Changes to a minibinder against orotate phosphoribosyltransferase

A lysine on a loop, just past the end of a strand, was the most distinctive residue of this site on Actinobacillus succinogenes orotate phosphoribosyltransferase, an enzyme of pyrimidine synthesis. The binder was a 71-residue miniprotein. All structures and effects on binding here are a model's predictions, presumably sensible but not measured.

Target sequence: MQDYKIEFIKFALSRNVLRFGEFKLKSGRVSPYFFNAGLFNTGADLARLGEFYAAAIQANRLAYDVIFGPAYKGIPIGTTVSVALFNRFGLDKPVCFNRKEAKDHGEGGNLIGSPLQGNVLLVDDVITAGTAIREAMDIIAANGATLSAVVIALNRKERGKGELSAVQEVERDYQCRVLSIIELDDLLAFLETDSEYSRYLPSMKAYREQFGVA

Starting binder: RRRYTLAELEELRRSGQYVVLEGDMSPEEKERLLRQVEERARADADDDDDDDEYAVEIVVLTPEELAAARQ

The predicted pose of the binder on its target:
Amino acid sequence: MQDYKIEFIKFALSRNVLRFGEFKLKSGRVSPYFFNAGLFNTGADLARLGEFYAAAIQANRLAYDVIFGPAYKGIPIGTTVSVALFNRFGLDKPVCFNRKEAKDHGEGGNLIGSPLQGNVLLVDDVITAGTAIREAMDIIAANGATLSAVVIALNRKERGKGELSAVQEVERDYQCRVLSIIELDDLLAFLETDSEYSRYLPSMKAYREQFGVA
Amino acid sequence: RRRYTLAELEELRRSGQYVVLEGDMSPEEKERLLRQVEERARADADDDDDDDEYAVEIVVLTPEELAAARQ
């Protein structure tokens, strides 16, 4: 497991963004863990979050022309990721955001920042139902751009109502790559090596066996 | 079974998205309390946003832990 993944897990735990326990999710499913990116809520938290996204982007050698952060959660994420790419790696990338409410004084009035052109790197916190990603894809296509990849904080790697995870459905439907800073197997590897949290390992393994995807 | 420290109990209070289930509570009472907290969490979420996720933490306290949490 790469060092930035271990550090991100520790950071998320320290901020109570990642918690182990017993959680009844919106779906009714009982999960042994929960990840709430909304708790990254200070300037220091956001700065570090951007650095972890940037580390993941660079570690996977993603090629792209513009960062797109869909409203609303993608706006702070896209901002801090772009700043971290510049500060840590010297990469000065264009950044684009959208509005949810049309302010139509002509074509393209829904975008803020740089033009949405070329190969797009889409950033968001998680993919649950995939609605925000699918809306973002319509915007990208309408501007004649191409999705290069999606980057999220955590891929739960668990099936939804069918056999695929929400991430796998997005990858299939749009023929794109979804990269995450961490995924379920990273959490399991962390629990196997960290004595403070090892008591959660049995429930996490059982959860993966019941709901995990390849 | 799972034991909570005082620090963990304080953090649960601050979070506000949990249900405390006492060990001798009936299955029907547990389900009723879970529904109440779920309704509040759903009301706080954007119902038009399928990507808006929430969770309710299920906490089972011993009588000793419950007494300590009320102090």

In the starting model, the binder's second strand ran alongside the target, with binder Y54, V56 and I58 forming backbone hydrogen bonds to target K26, K24 and E22, respectively. Binder A55 rested on target F23 and F34, while binder E38 and E57 formed salt bridges with target K24 and R19. In the acidic loop before that strand, binder D51 hydrogen-bonded to the target's T128–A132 segment, where a loop enters a helix. Each variant was built on the best design so far and compared with it.

The first variant, E31T in the binder's second helix, came out level in the prediction and was not kept. The glutamate had only grazed target K24, and the threonine made no lasting contact, so there was probably little to lose.

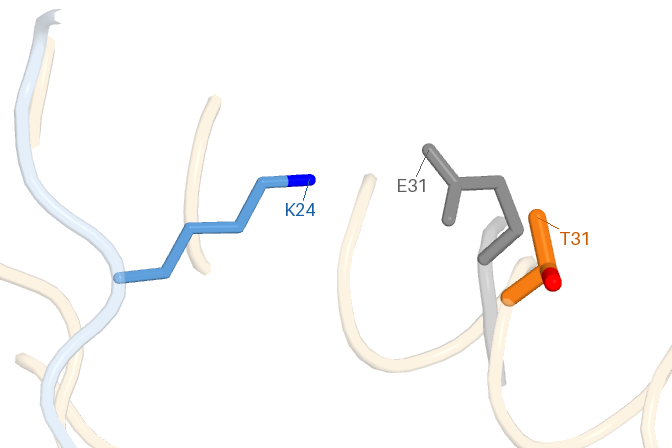
E31T beside target K24, with the old side chain in gray, the new one in orange and the target in blue. Only one of the repeated predictions is pictured each time, with dashes for its possible hydrogen bonds; some don't hold up in repeat predictions, and the text doesn't count them.

D50P, in the acidic loop, had a positive predicted effect and became the best design so far. The aspartate had brushed target K26, T128, A129 and T131, whereas the proline packed against T131. Binder Y18 gained a hydrogen bond to target R19, although binder D51 lost one to T128 and one to the A129 backbone. Proline restricts backbone motion and may have steadied the loop.

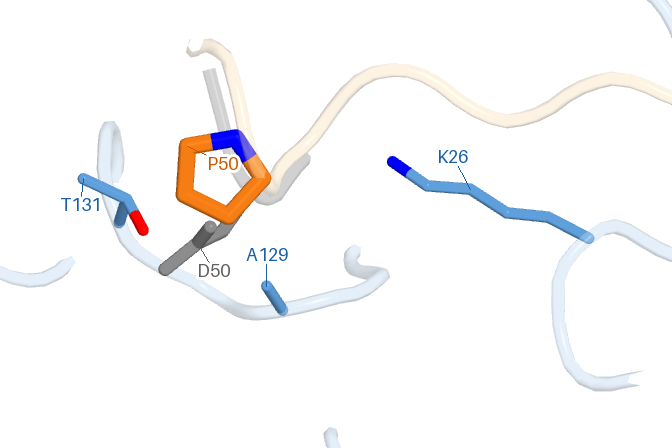
D50P with target K26, A129 and T131.

With D52E and E53F, in the same loop, the variant fell far behind in the prediction and was dropped. Binder D52 had made a backbone hydrogen bond to target K26, and binder E53 had lain against target F34. The model could no longer place the binder reliably. A bulky ring might have crowded the loop, but the two changes could not be separated.

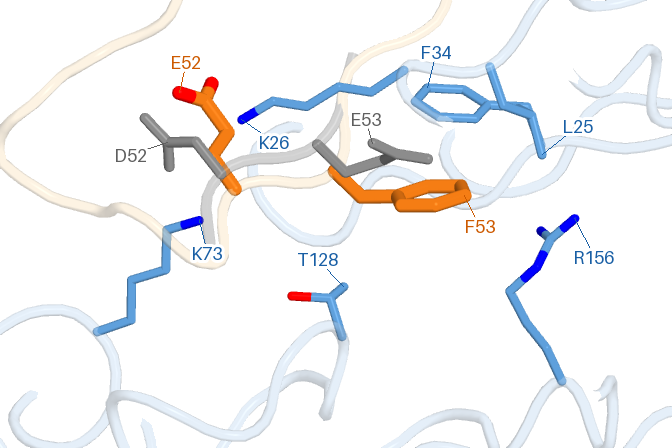
D52E and E53F among target L25, K26, F34, K73, T128 and R156.

The loop changes D46G and E53D made no appreciable difference to the prediction, and neither was retained. Binder position 46 had no stable target contact before or after. At 53, aspartate still rested on target F34, suggesting that a shorter acid was tolerated.

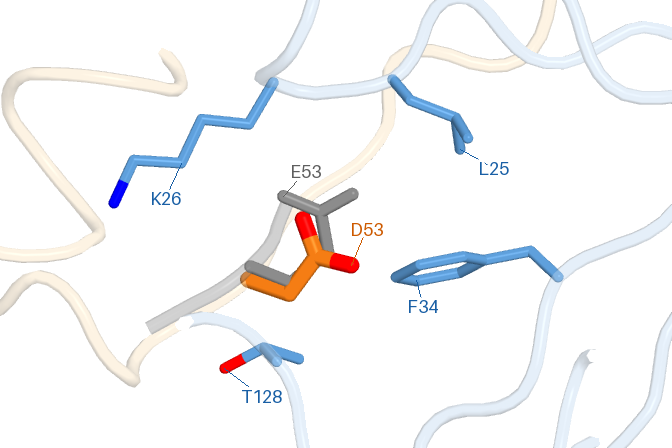
E53D with target L25, K26, F34 and T128.

For E38D in the second helix and E57V in the second strand, the predicted effect was negative, and both were discarded. The shorter D38 hardly reached target K24, losing its packing and salt bridge. Binder V57 stayed against target F23 but had no charge to pair with R19. Binder Y18 also lost its bond to R19, and A55 its packing on target L25. New contacts, from binder E53 to the target K26 backbone and binder I58 to target V30, apparently did not compensate. The broken salt bridges were a likely cause, though their shares were unknown.

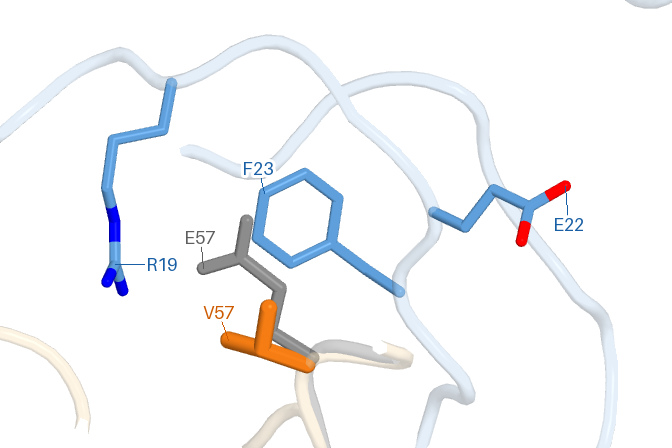
E57V with target R19, E22 and F23.

R40E in the second helix, together with the reversal P50D, came out behind in the prediction and was set aside. Binder R40 had made no steady target contact, while P50 had packed on target T131. No dependable binding arrangement emerged. Removing the proline plausibly hurt, but the starting design had docked with D50, so R40E may have contributed.

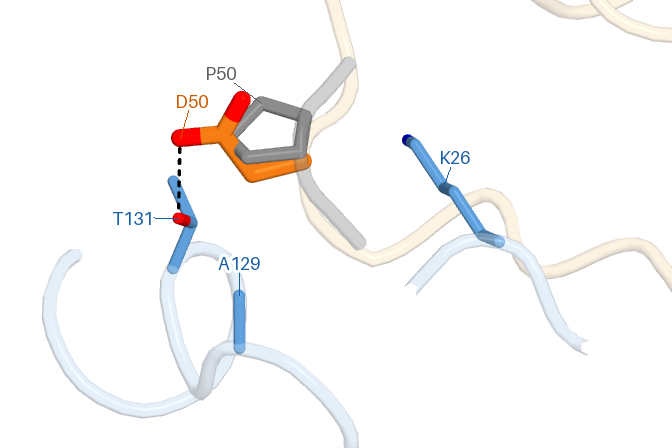
P50D with target K26, A129 and T131.

The next variant combined E38R with Y54W, at the loop's end. Its predicted effect was negative, so it was not kept. Binder R38 still packed on target K24, but two positive charges now faced each other where a salt bridge had been. Binder W54 preserved the tyrosine's backbone bond and packing with target K26, and binder D49 added a backbone bond to that lysine. Repulsion was the simplest explanation, although the tryptophan could not be cleared.

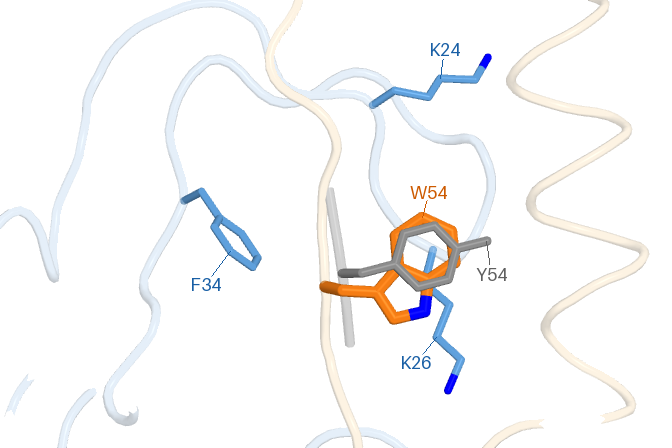
Y54W with target K24, K26 and F34.

A55S, in the second strand, left the prediction essentially unchanged and was not adopted. Serine sat against target F23, L25 and F34 just as alanine had. This hydrophobic patch seemed to accept either small side chain, with no evident benefit from the hydroxyl.

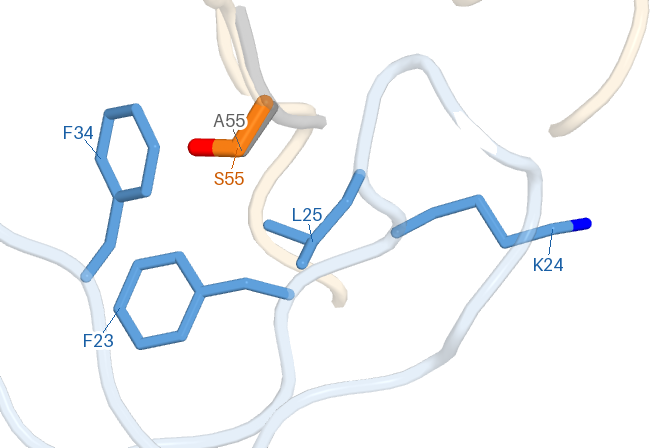
A55S with target F23, K24, L25 and F34.

E53L, made alone, came out behind in the prediction and was discarded. The leucine packed on target T128 rather than F34. Binder D51 regained its bonds to target T128 and A129, while binder Y18 lost its bond to target R19. A hydrophobic residue might have seemed a natural partner for F34, but it appeared to rearrange the loop's contacts instead.

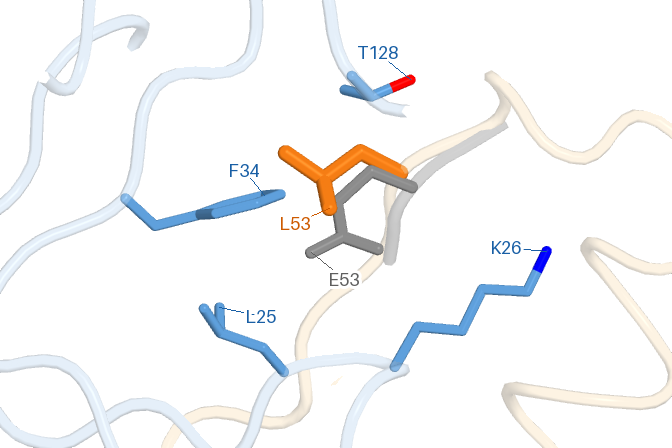
E53L with target L25, K26, F34 and T128.

The predicted effect of E53A with E57L was strongly negative, and neither was carried on. The binder gave up the glutamate lying on target F34 and the one paired with target R19, and the model found no trustworthy placement. Losing both acids near a positively charged stretch of the target may have been responsible, but neither change was isolated.

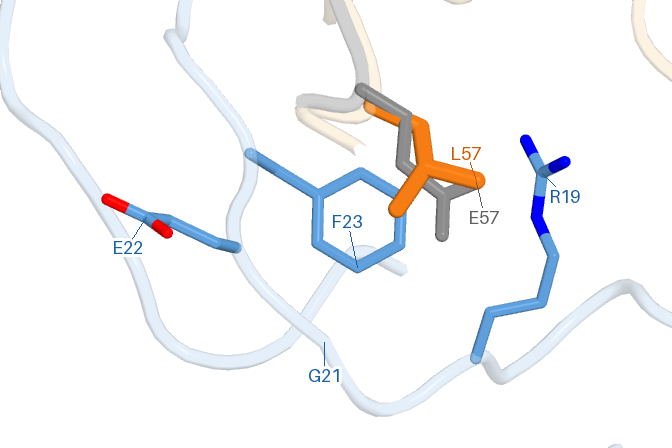
E57L with target R19, G21, E22 and F23.

L12M in the first helix, paired with E53D, came out ahead in the prediction, and both were carried forward. Binder position 12 made no sustained target contact with either residue. Binder D53 only skimmed target K26, F34 and T128, where glutamate had packed on F34. The contacts did not explain the gain, and E53D had earlier been neutral alongside D46G.

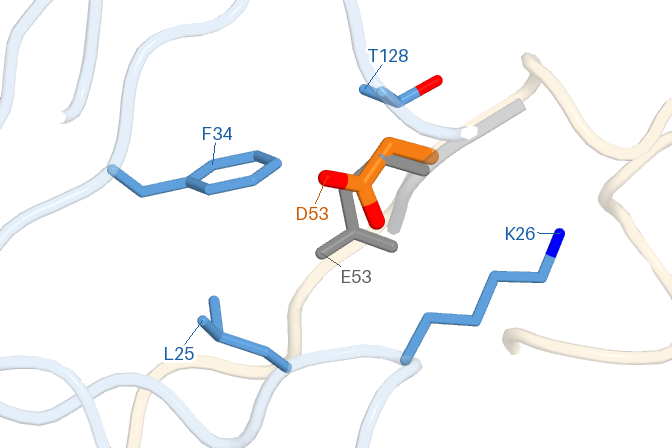
E53D with target L25, K26, F34 and T128.

Q36E in the second helix and D52V in the loop had a neutral predicted effect and were not kept. Binder position 36 stayed out of steady contact. Valine at 52 maintained the bond to target K26, as suits an interaction made by the backbone, and binder D49 gained a backbone bond to the same lysine.

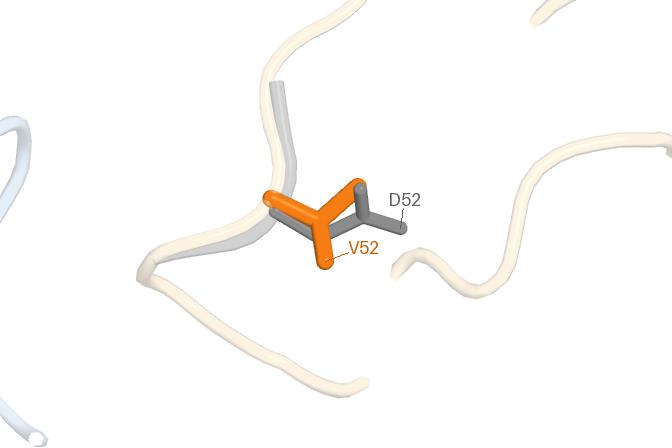
D52V, with no target residue near enough to be drawn.

When D52V was combined with M25Q, in an earlier binder loop, the predicted effect was positive, and this became the best design so far. Neither residue at binder position 25 held a target contact. Binder V52 and D49 again made backbone bonds to target K26, and binder D47 now formed a salt bridge with it. That bridge may have helped, though neither change could take sole credit.

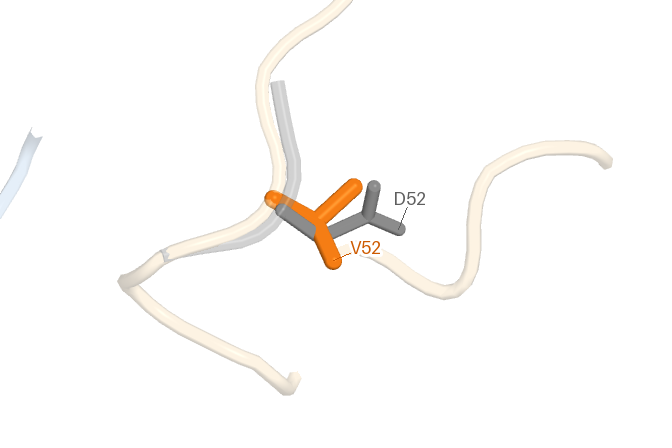
D52V, shown without target residues because none lay close enough.

Y18E in the first strand, with Y54W, finished behind in the prediction and was dropped. Binder Y18 had hydrogen-bonded to target R19, but glutamate scarcely touched it despite the complementary charge, perhaps for lack of reach. Binder W54 again kept the tyrosine's contacts with target K26. Tryptophan had now appeared in two unfavorable pairs, so a cost of its own remained possible.

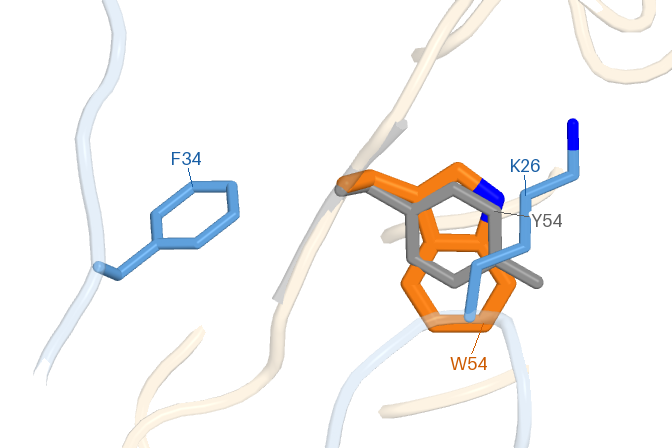
Y54W with target K26 and F34.

The loop changes Q17E and D47G came out ahead in the prediction and were both kept. Binder E17 lightly touched target R19, where glutamine had made no regular contact. Binder G47 traded the aspartate's salt bridge with target K26 for a backbone hydrogen bond, and binder E38 lost its packing on target K24 while retaining the salt bridge. Glycine's flexibility may have let the loop fit around K26, or the acid near R19 may have helped.

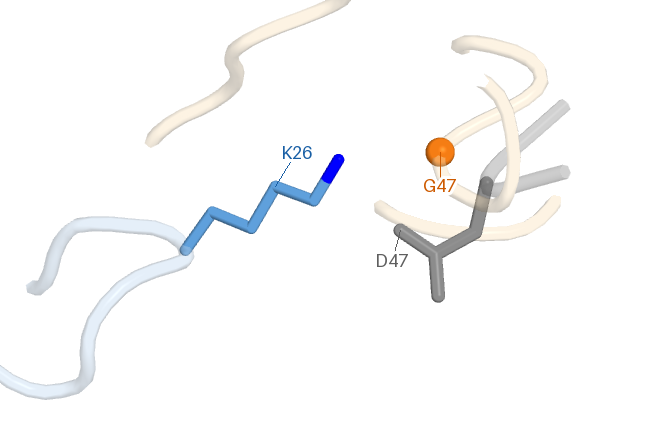
D47G with target K26.

That variant was the best overall, carrying L12M, Q17E, M25Q, D47G, D50P, D52V and E53D. It came out far ahead of the start in the prediction, with a confidently modelled interface.

Final binder: RRRYTLAELEEMRRSGEYVVLEGDQSPEEKERLLRQVEERARADADGDDPDVDYAVEIVVLTPEELAAARQ

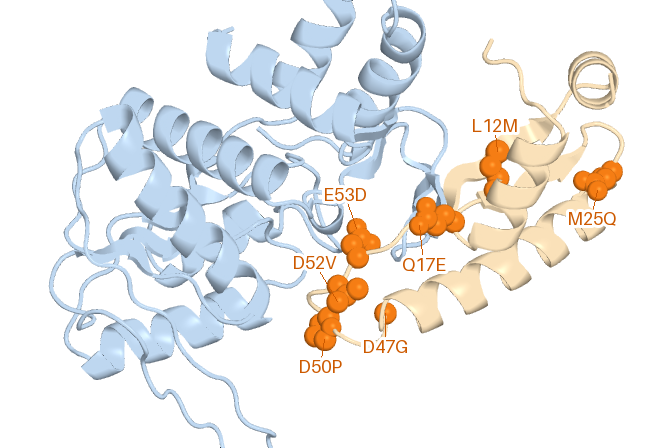
The final complex, with the target in pale blue, the binder in pale orange and side chains that differ from the start as orange spheres.

For this target, the predictions favored backbone pairing of binder Y54, V56 and I58 with target K26, K24 and E22, plus a loop offering further backbone bonds to K26 from binder positions 47, 49 and 52. In that loop, the favored design had glycine at 47, proline at 50 and an aspartate at 51 bonded to target T128 and the G130–A132 backbone. A small residue at binder 55 suited target F23, L25 and F34. Target K24 was best served by binder E38, with L34 packed alongside, and target R19 by binder E57 and Y18.

The predictions favored keeping an acid at binder 53 and disfavored leucine there. On the less certain evidence of paired changes, they also argued against alanine or phenylalanine at 53, a shorter or positive residue at 38, a hydrophobic one at 57, glutamate at 18 and tryptophan at 54.